Student: The target is a DUF1885 family protein from Metabacillus arenae, with this sequence: MASYAFIKLGEADTGFSREDLLHYIQYYKEITSKTGQQLDWGYENAAFPYDVDDVDDHLVLASKERGYYKIFLSVQQKDENEQKHTYIQVFLPEKATHGDKGKANEFCKFIAKKVKGELHLFSGKVMSFNKK

The starting minibinder is: NKILERIAKIIVSFVFDVAEILPDPDTDEKLDKIASILAKFFLKNPKLFPVFKKSMKKRLQELGGGYSIRLQEFLNKIIDKYEELVKENQ

Computed backbone of the complex, before any changes:
Amino acid sequence: MASYAFIKLGEADTGFSREDLLHYIQYYKEITSKTGQQLDWGYENAAFPYDVDDVDDHLVLASKERGYYKIFLSVQQKDENEQKHTYIQVFLPEKATHGDKGKANEFCKFIAKKVKGELHLFSGKVMSFNKK
Amino acid sequence: NKILERIAKIIVSFVFDVAEILPDPDTDEKLDKIASILAKFFLKNPKLFPVFKKSMKKRLQELGGGYSIRLQEFLNKIIDKYEELVKENQ
């Protein structure tokens, strides 16, 4: 079954863009690839197993590695009661694997910490990093 | 070698604990200082460094991707600083 998690940003973050999201994903990729290189470890287990495609309104993380399939990420804006709310959605398609879910959970926590957002996990659990 | 493996596992556990205790970007300076201390320790104990790397790799493989980006940031810093120190002392 397809599922999603999301990160709700504070009102001060109305300018957060898909390009900002791409930057965080690429940073994650750089760190994990370096770990693989530093430990003389094949990239299949330590490195970022996805290719990142920017397709205008979302990011597609797609893998040809065994145990991984796809993750979709997007930045969405919603107007509610004349207030703008920015959300980062992390979507697991129906064919998503256990590996995709593990990586998606790590992306969610990493990004939520960086943007100090309110994380709503795939399980429905809520973790807030936007304390004042 | 058995002693080195035990010491390496203790250091691996310490590295995980530090990353968990110092998880936020506002602790980056403290993380950097601890990485420097560990790098200097490995410089004084060079036989331990390859054993540490193998023990860390094994631990990460056992976790199967269930480890944080913060742990990896810290590990990257430790190894970078050690390699820099080795080059400076050639």
């Amino acid at each position: 079954m397809a599922s999603y998690a999301f990160i709700k940003l504070g009102e001060a973050d109305t300018g957060f863009s898909r390009e900002d999201l791409l930057h965080y994903i690429q940073y994650y990729k750089e760190i994990t690839s370096k770990t693989g290189q530093q430990l003389d470890w094949g990239y299949e287990n330590a490195a970022f197993p996805y290719d990142v495609d920017d397709v205008d309104d979302h990011l597609v993380l797609a893998s040809k590695e065994r145990g991984y399939y796809k993750i979709f990420l997007s930045v969405q804006q919603k107007d509610e009661n004349e207030q703008k709310h920015t959300y980062i959605q992390v979507f697991l398609p129906e064919k998503a694997t256990h590996g995709d879910k593990g990586k998606a959970n790590e992306f969610c926590k990493f990004i939520a910490k960086k943007v100090k957002g309110e994380l709503h996990l795939f399980s429905g659990k809520v973790m807030s990093f936007n304390k004042k | 070698n058995k002693i080195l493996e035990r010491i390496a596992k203790i250091i691996v556990s310490f590295v995980f604990d530090v990353a968990e205790i110092l998880p936020d970007p506002d602790t980056d300076e403290k993380l950097d200082k601890i990485a420097s201390i560990l790098a200097k320790f490995f410089l004084k104990n060079p036989k331990l460094f390859p054993v540490f790397k193998k023990s860390m790799k094994k631990r990460l493989q056992e976790l199967g991707g269930g480890y944080s980006i913060r742990l990896q940031e810290f590990l990257n810093k430790i190894i970078d600083k050690y390699e820099e120190l080795v080059k400076e002392n050639q």

Tutor: Every structure and effect we discuss is predicted by computation rather than measured.

Student: In the first trial, how would binding shift if the binder took on E84→A?

Tutor: It would probably not shift. Neither glutamate nor alanine at this helix 4 position makes lasting contact with the target. The starting design remains the current lead.

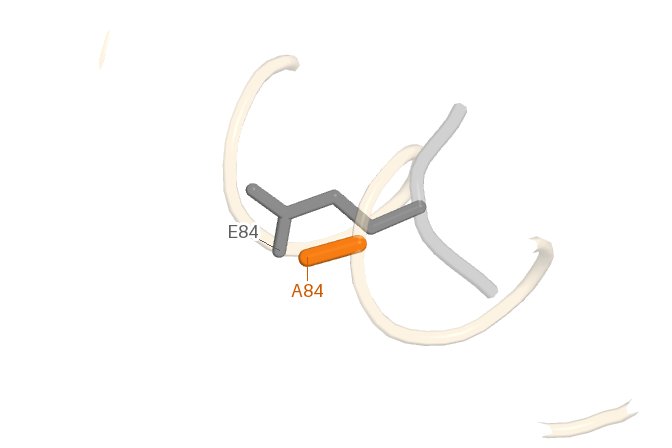
E84→A, with no target residue near enough to draw; close-ups show the old side chain in gray, the new one in orange and target residues in blue. The close-ups each come from a single predicted structure, whose polar contacts are dashed; the description keeps to bonds found in a majority of the models.

Student: True or false: compared with the current lead, L60→N changes binding very little.

Tutor: True, as predicted. Asparagine rests against the target's W41 from helix 3, as leucine did, although the binder's Q61 loses touch with that ring. A smaller, polar side chain seems tolerable here, but the lead stays.

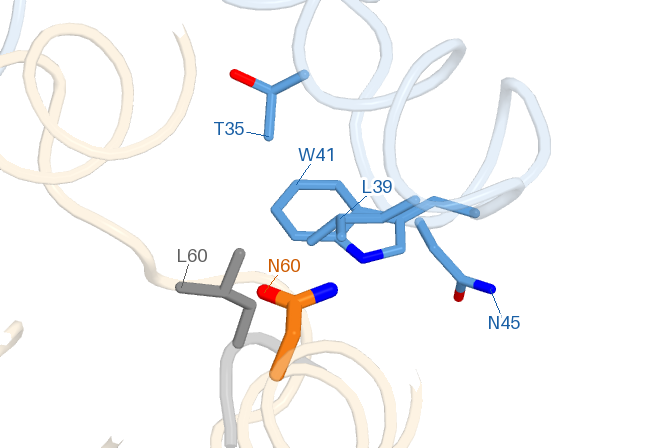
L60→N beside target residues T35, L39, W41 and N45.

Student: Can you tell me whether K53→Y damages the interface?

Tutor: Yes, binding likely suffers. The helix 3 lysine forms a salt bridge with the target's D40, lies against L39 and hydrogen-bonds to the backbone of Q38. Tyrosine keeps the last two contacts and adds a bond to L39's backbone, but has no charge to offer D40. That loss may explain the decline, along with the binder's L75 parting from the target's L39.

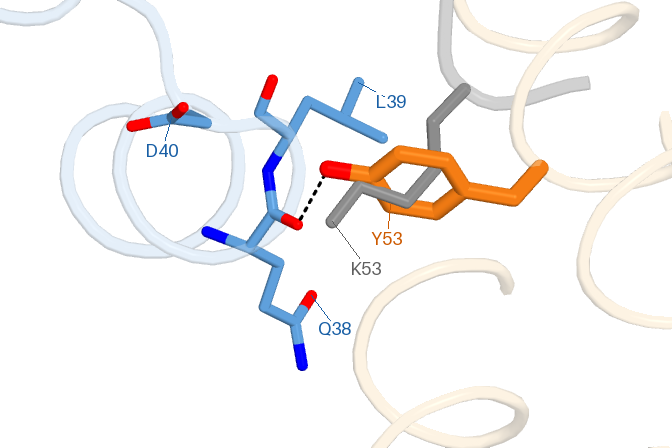
K53→Y with the target's Q38, L39 and D40.

Student: What would K53→W do to binding?

Tutor: It would likely weaken it greatly. Tryptophan touches the target's Q38 and L39, but makes neither the salt bridge nor the backbone hydrogen bond. On the binder's helix 4, Q72 and N76 each lose a hydrogen bond, and L75 loses its contact. The bulkier ring may disturb the neighboring helix's fit. Neither aromatic substitution is kept.

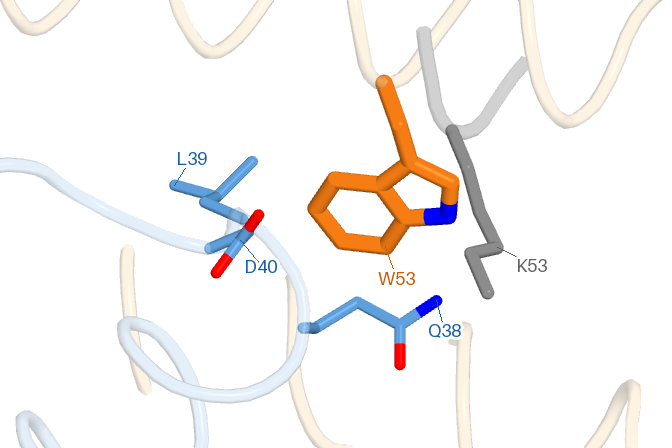
K53→W with the target's Q38, L39 and D40.

Student: True or false: N76→H makes little difference to binding.

Tutor: True, in the predictions. Histidine on helix 4 preserves asparagine's contact with the target's K34 and its hydrogen bond to T35. It gives up Q38, but packs against I31 and bonds to the backbones of I31 and T35. The exchanges appear to balance, and asparagine stays.

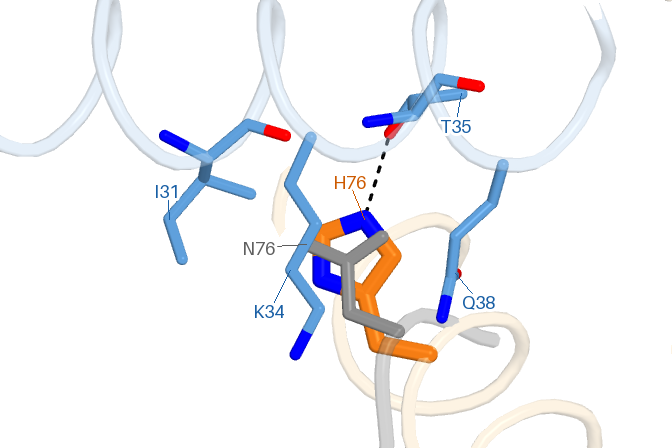
N76→H among target residues I31, K34, T35 and Q38.

Student: Does Q72→R harm the interface?

Tutor: Yes, weaker binding is expected. This helix 4 glutamine sits against the target's T32 and T35, hydrogen-bonding to the latter. Arginine holds on to only T32 and brings its positive charge near the target's K103. Repulsion and the missing hydrogen bond are both plausible causes.

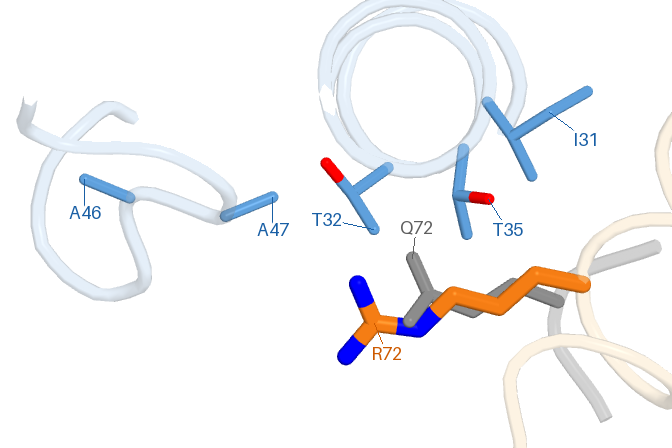
Q72→R with the target's I31, T32, T35, A46 and A47.

Student: How would binding respond to D32→S?

Tutor: It would probably stay level. This binder position on helix 2 has no consistent target contact with either side chain, so the substitution is set aside.

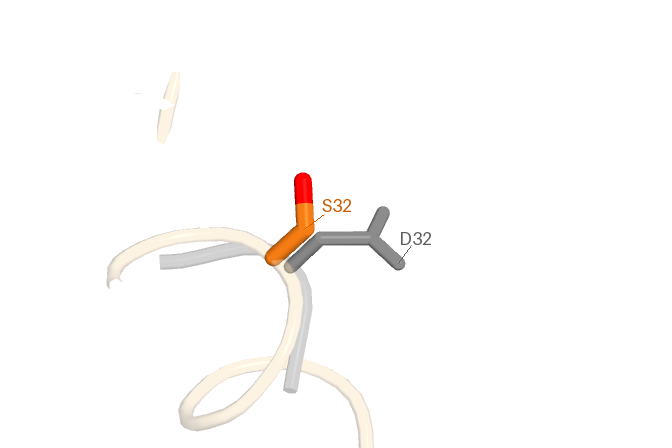
D32→S, with no target residue close enough to show.

Student: True or false: L75→K leaves binding much as it is.

Tutor: False; predicted binding deteriorates sharply. Leucine on helix 4 makes a hydrophobic contact with the target's L39. Lysine still reaches L39 and even adds hydrogen bonds to T35 and Q38, but the binder's N76 and K53 lose their own bonds to those two residues. The new bonds may merely displace old ones, while burying a charge in a nonpolar spot would be costly.

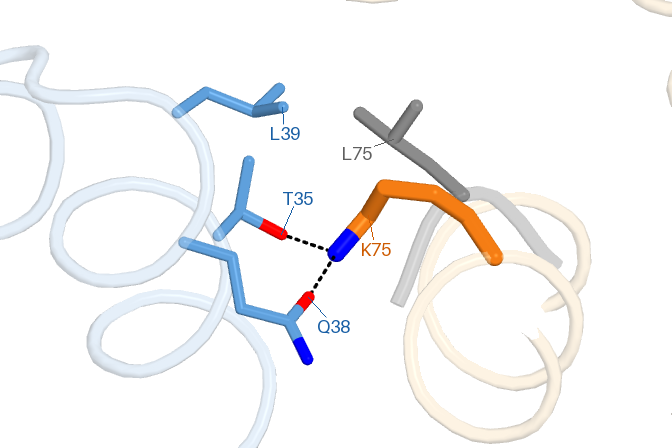
L75→K beside target residues T35, Q38 and L39.

Student: Would you be able to tell me whether I69→M hurts the interface?

Tutor: No, binding likely holds. Isoleucine on helix 4 nestles into a hydrophobic patch formed by the target's Y28, I31 and F110. Methionine, also nonpolar, covers the same patch and extends to Y27, while the binder's E73 loses contact with the target's I31. With no clear gain, isoleucine stays.

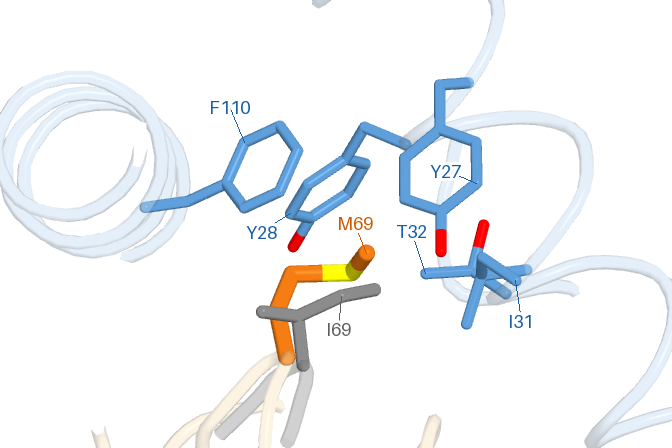
I69→M among the target's Y27, Y28, I31, T32 and F110.

Student: How would binding change with I79→Y?

Tutor: It would likely weaken. Isoleucine on helix 4 leans on the target's Q38. Tyrosine reaches L39 as well, but the binder's K57 and L75 both stop packing there. The ring may crowd out better partners for L39, and new contacts elsewhere do not seem to compensate.

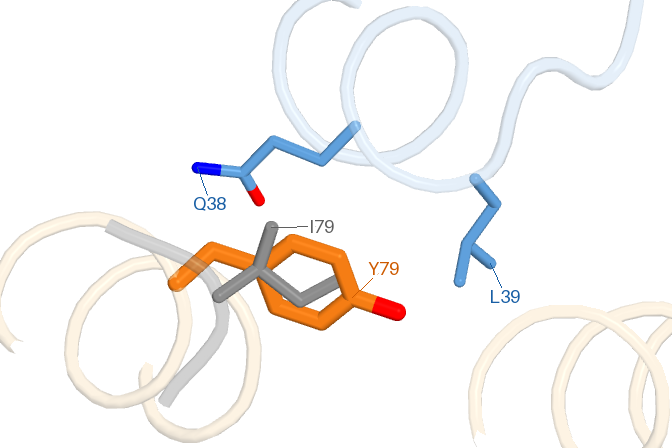
I79→Y next to target residues Q38 and L39.

Student: True or false: K57→R has little effect on binding.

Tutor: True, as modelled. Like lysine, arginine stretches from helix 3 across the target's L39 and W41 and hydrogen-bonds to the backbone of D40. It adds a bond to L39's backbone, while the binder's E73 loses some packing. Either long, basic side chain appears to serve, and the starting design is still the current lead.

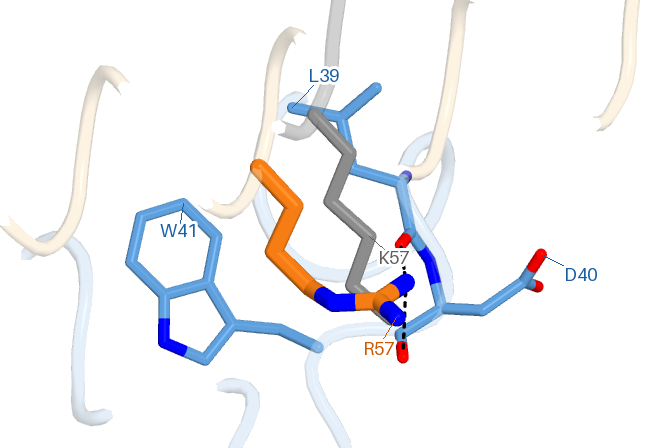
K57→R with the target's L39, D40 and W41.

Student: Is Y67→A damaging to the interface?

Tutor: No, it likely benefits binding. This loop tyrosine only grazes the target's W41 and E106, and alanine is just as marginal beside Y43 and E106. Elsewhere, the backbone of the binder's G65 gains a hydrogen bond to the target's K103, and the binder's Q72 trades packing on T35 for Y43. Removing the ring may let the loop settle better, even though the binder's K57 loses its contacts with the target's L39 and D40. This design becomes the current lead.

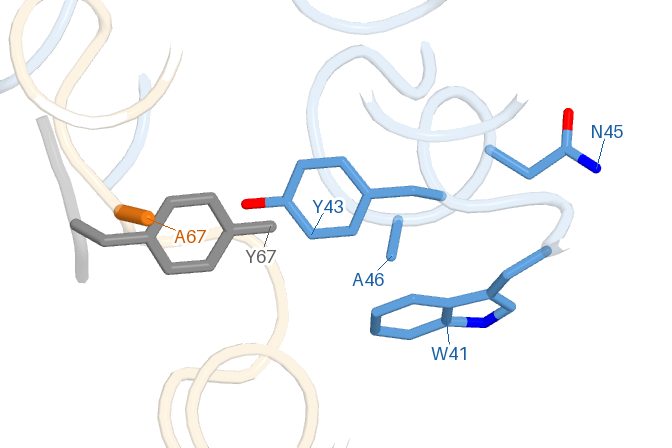
Y67→A near target residues W41, Y43, N45 and A46.

Student: How would binding shift if that lead took on K57→F?

Tutor: It would likely weaken. In this lead, lysine packs against just the target's W41, and phenylalanine does the same, so the contacts do not explain the drop. Since arginine was tolerated earlier, a flexible, positive side chain may be preferable near the target's acidic D40.

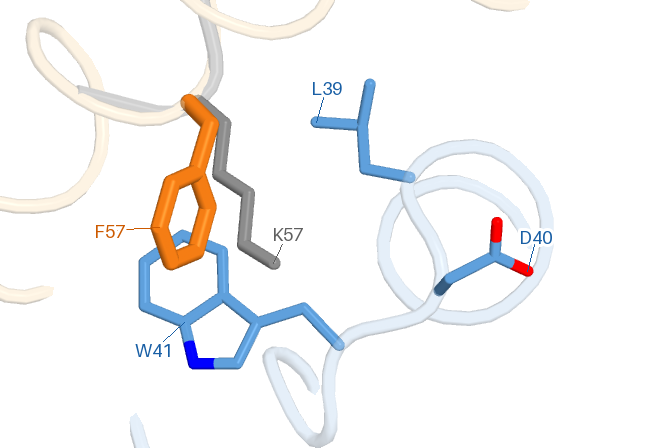
K57→F with the target's L39, D40 and W41.

Student: True or false: on the current lead, E84→A changes binding very little.

Tutor: True, the prediction is again level. This helix 4 position still has no regular partner on the target, and glutamate stays.

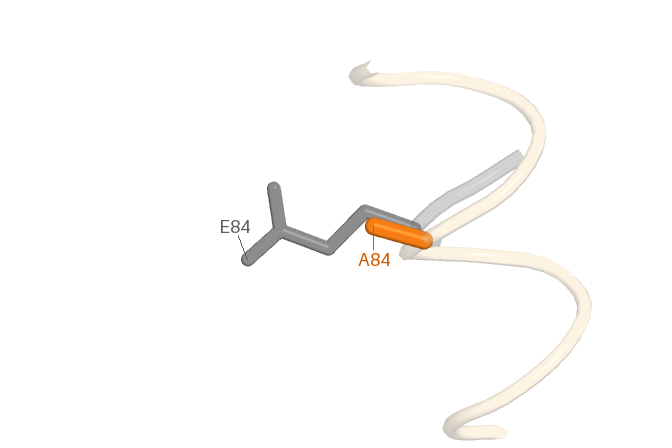
E84→A, with no target residue within drawing range.

Student: Can you tell me whether G66→N impairs the interface?

Tutor: No, binding likely improves. The loop glycine, having no side chain, only brushes the target's Y43 and E106. Asparagine packs against E106, and its polar amide may suit that charged surface. The binder's E73 loses contact with the target's I31, but the balance is favorable. The current lead now carries Y67→A + G66→N.

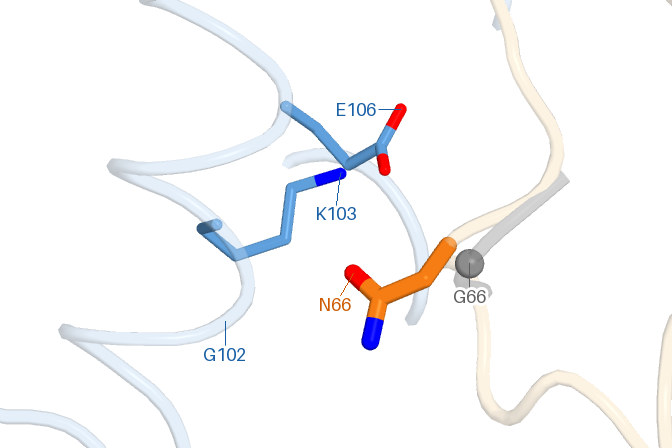
G66→N beside target residues G102, K103 and E106.

Student: What would happen to binding with E73→D?

Tutor: It would likely weaken. In the current lead, this helix 4 glutamate packs against and hydrogen-bonds to the target's Y27, and forms a salt bridge with K114. Aspartate has the same charge but is one carbon shorter, and loses those interactions, which suggests that reach matters. The salt bridge from the binder's D26 to the target's K116 also disappears. Glutamate stays.

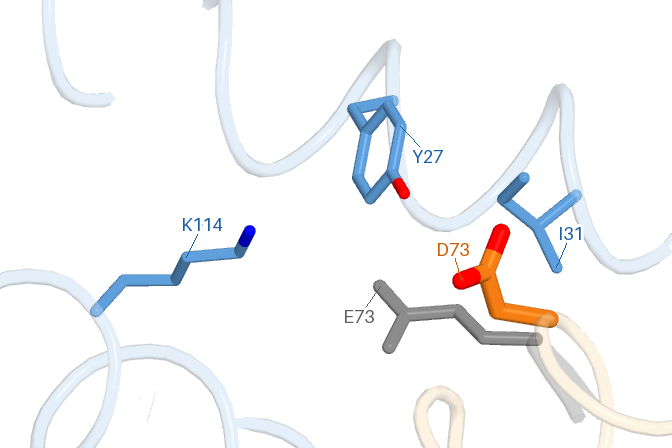
E73→D with the target's Y27, I31 and K114.

Student: True or false: I69→L hardly alters binding.

Tutor: True, as computed. Like methionine, leucine keeps the target's Y28, I31 and F110 and adds Y27. The binder's N76 also gains a hydrogen bond to the target's Q38, without clear benefit. The patch seems to accept several aliphatic shapes, and the lead is unchanged.

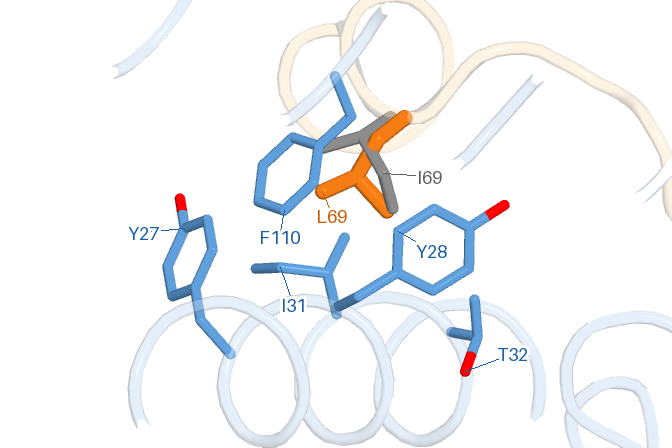
I69→L among target residues Y27, Y28, I31, T32 and F110.

Student: Does Q61→L compromise the interface?

Tutor: No, binding likely holds. Both side chains lie against the target's W41 from helix 3, and the binder's Q72 loses contact with the target's Y43. A greasier neighbor for the tryptophan brings no evident advantage, so glutamine stays.

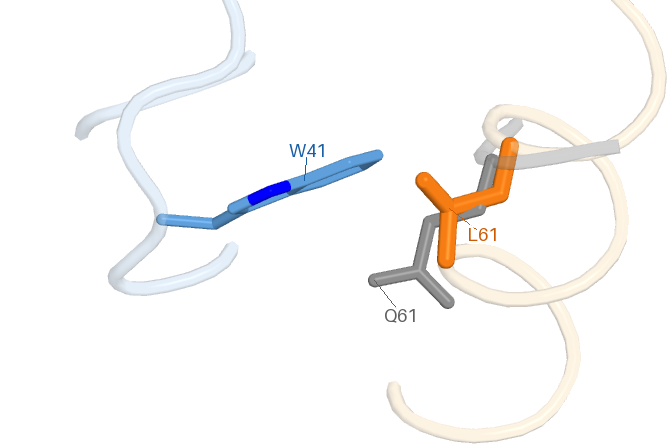
Q61→L next to the target's W41.

Student: How would binding shift with I3→M?

Tutor: It would probably not shift. Neither residue at this helix 1 position engages the target in any sustained way, and the substitution is not kept.

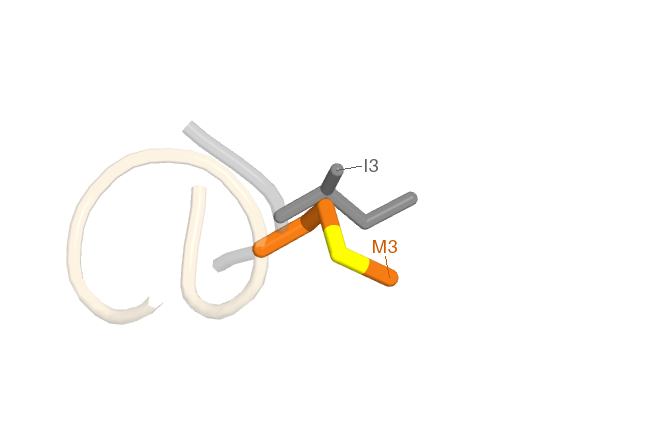
I3→M, with no target residue near enough to appear.

Student: Which design is best overall?

Tutor: The one with Y67→A + G66→N, predicted to bind better than the starting design, with a confidently modelled interface. Its sequence is: NKILERIAKIIVSFVFDVAEILPDPDTDEKLDKIASILAKFFLKNPKLFPVFKKSMKKRLQELGGNASIRLQEFLNKIIDKYEELVKENQ

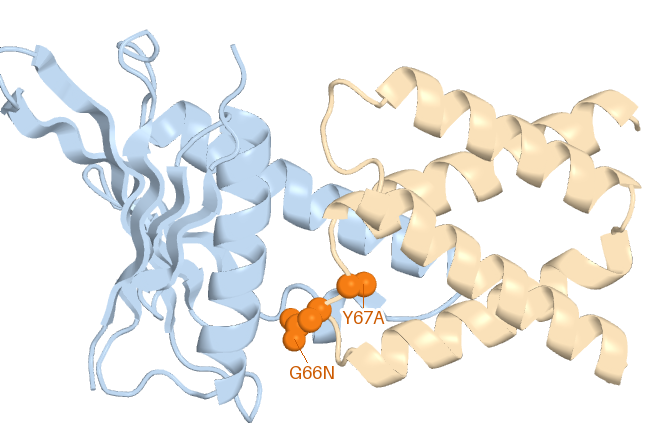
The final complex, with the target in pale blue, the binder in pale orange and the side chains at Y67→A + G66→N as orange spheres.

Student: What does this target want from a binder?

Tutor: The predictions favor an interface carried mainly by the binder's helix 4. Position 69 suits an aliphatic side chain against the target's Y28, I31 and F110. Glutamine at 72 and asparagine or histidine at 76 hydrogen-bond to the target's T35, and glutamate at 73 reaches its Y27 and K114. Leucine at 75 and isoleucine at 79 are worth keeping. The binder's D80 and D26 pair with the target's K34 and K116, though neither was varied.

On helix 3, the predictions favor lysine at 53 and lysine or arginine at 57, by the target's loop around D40, while 60 and 61 are more forgiving against its W41. Both gains come from the binder's loop before helix 4: alanine at 67, and asparagine at 66 against the target's E106.

They argue against the aromatic rings tried at 53, 57 and 79, positive charge at 72 or 75, and a shorter acid at 73. Tryptophan at 53 and lysine at 75 carry the largest predicted penalties.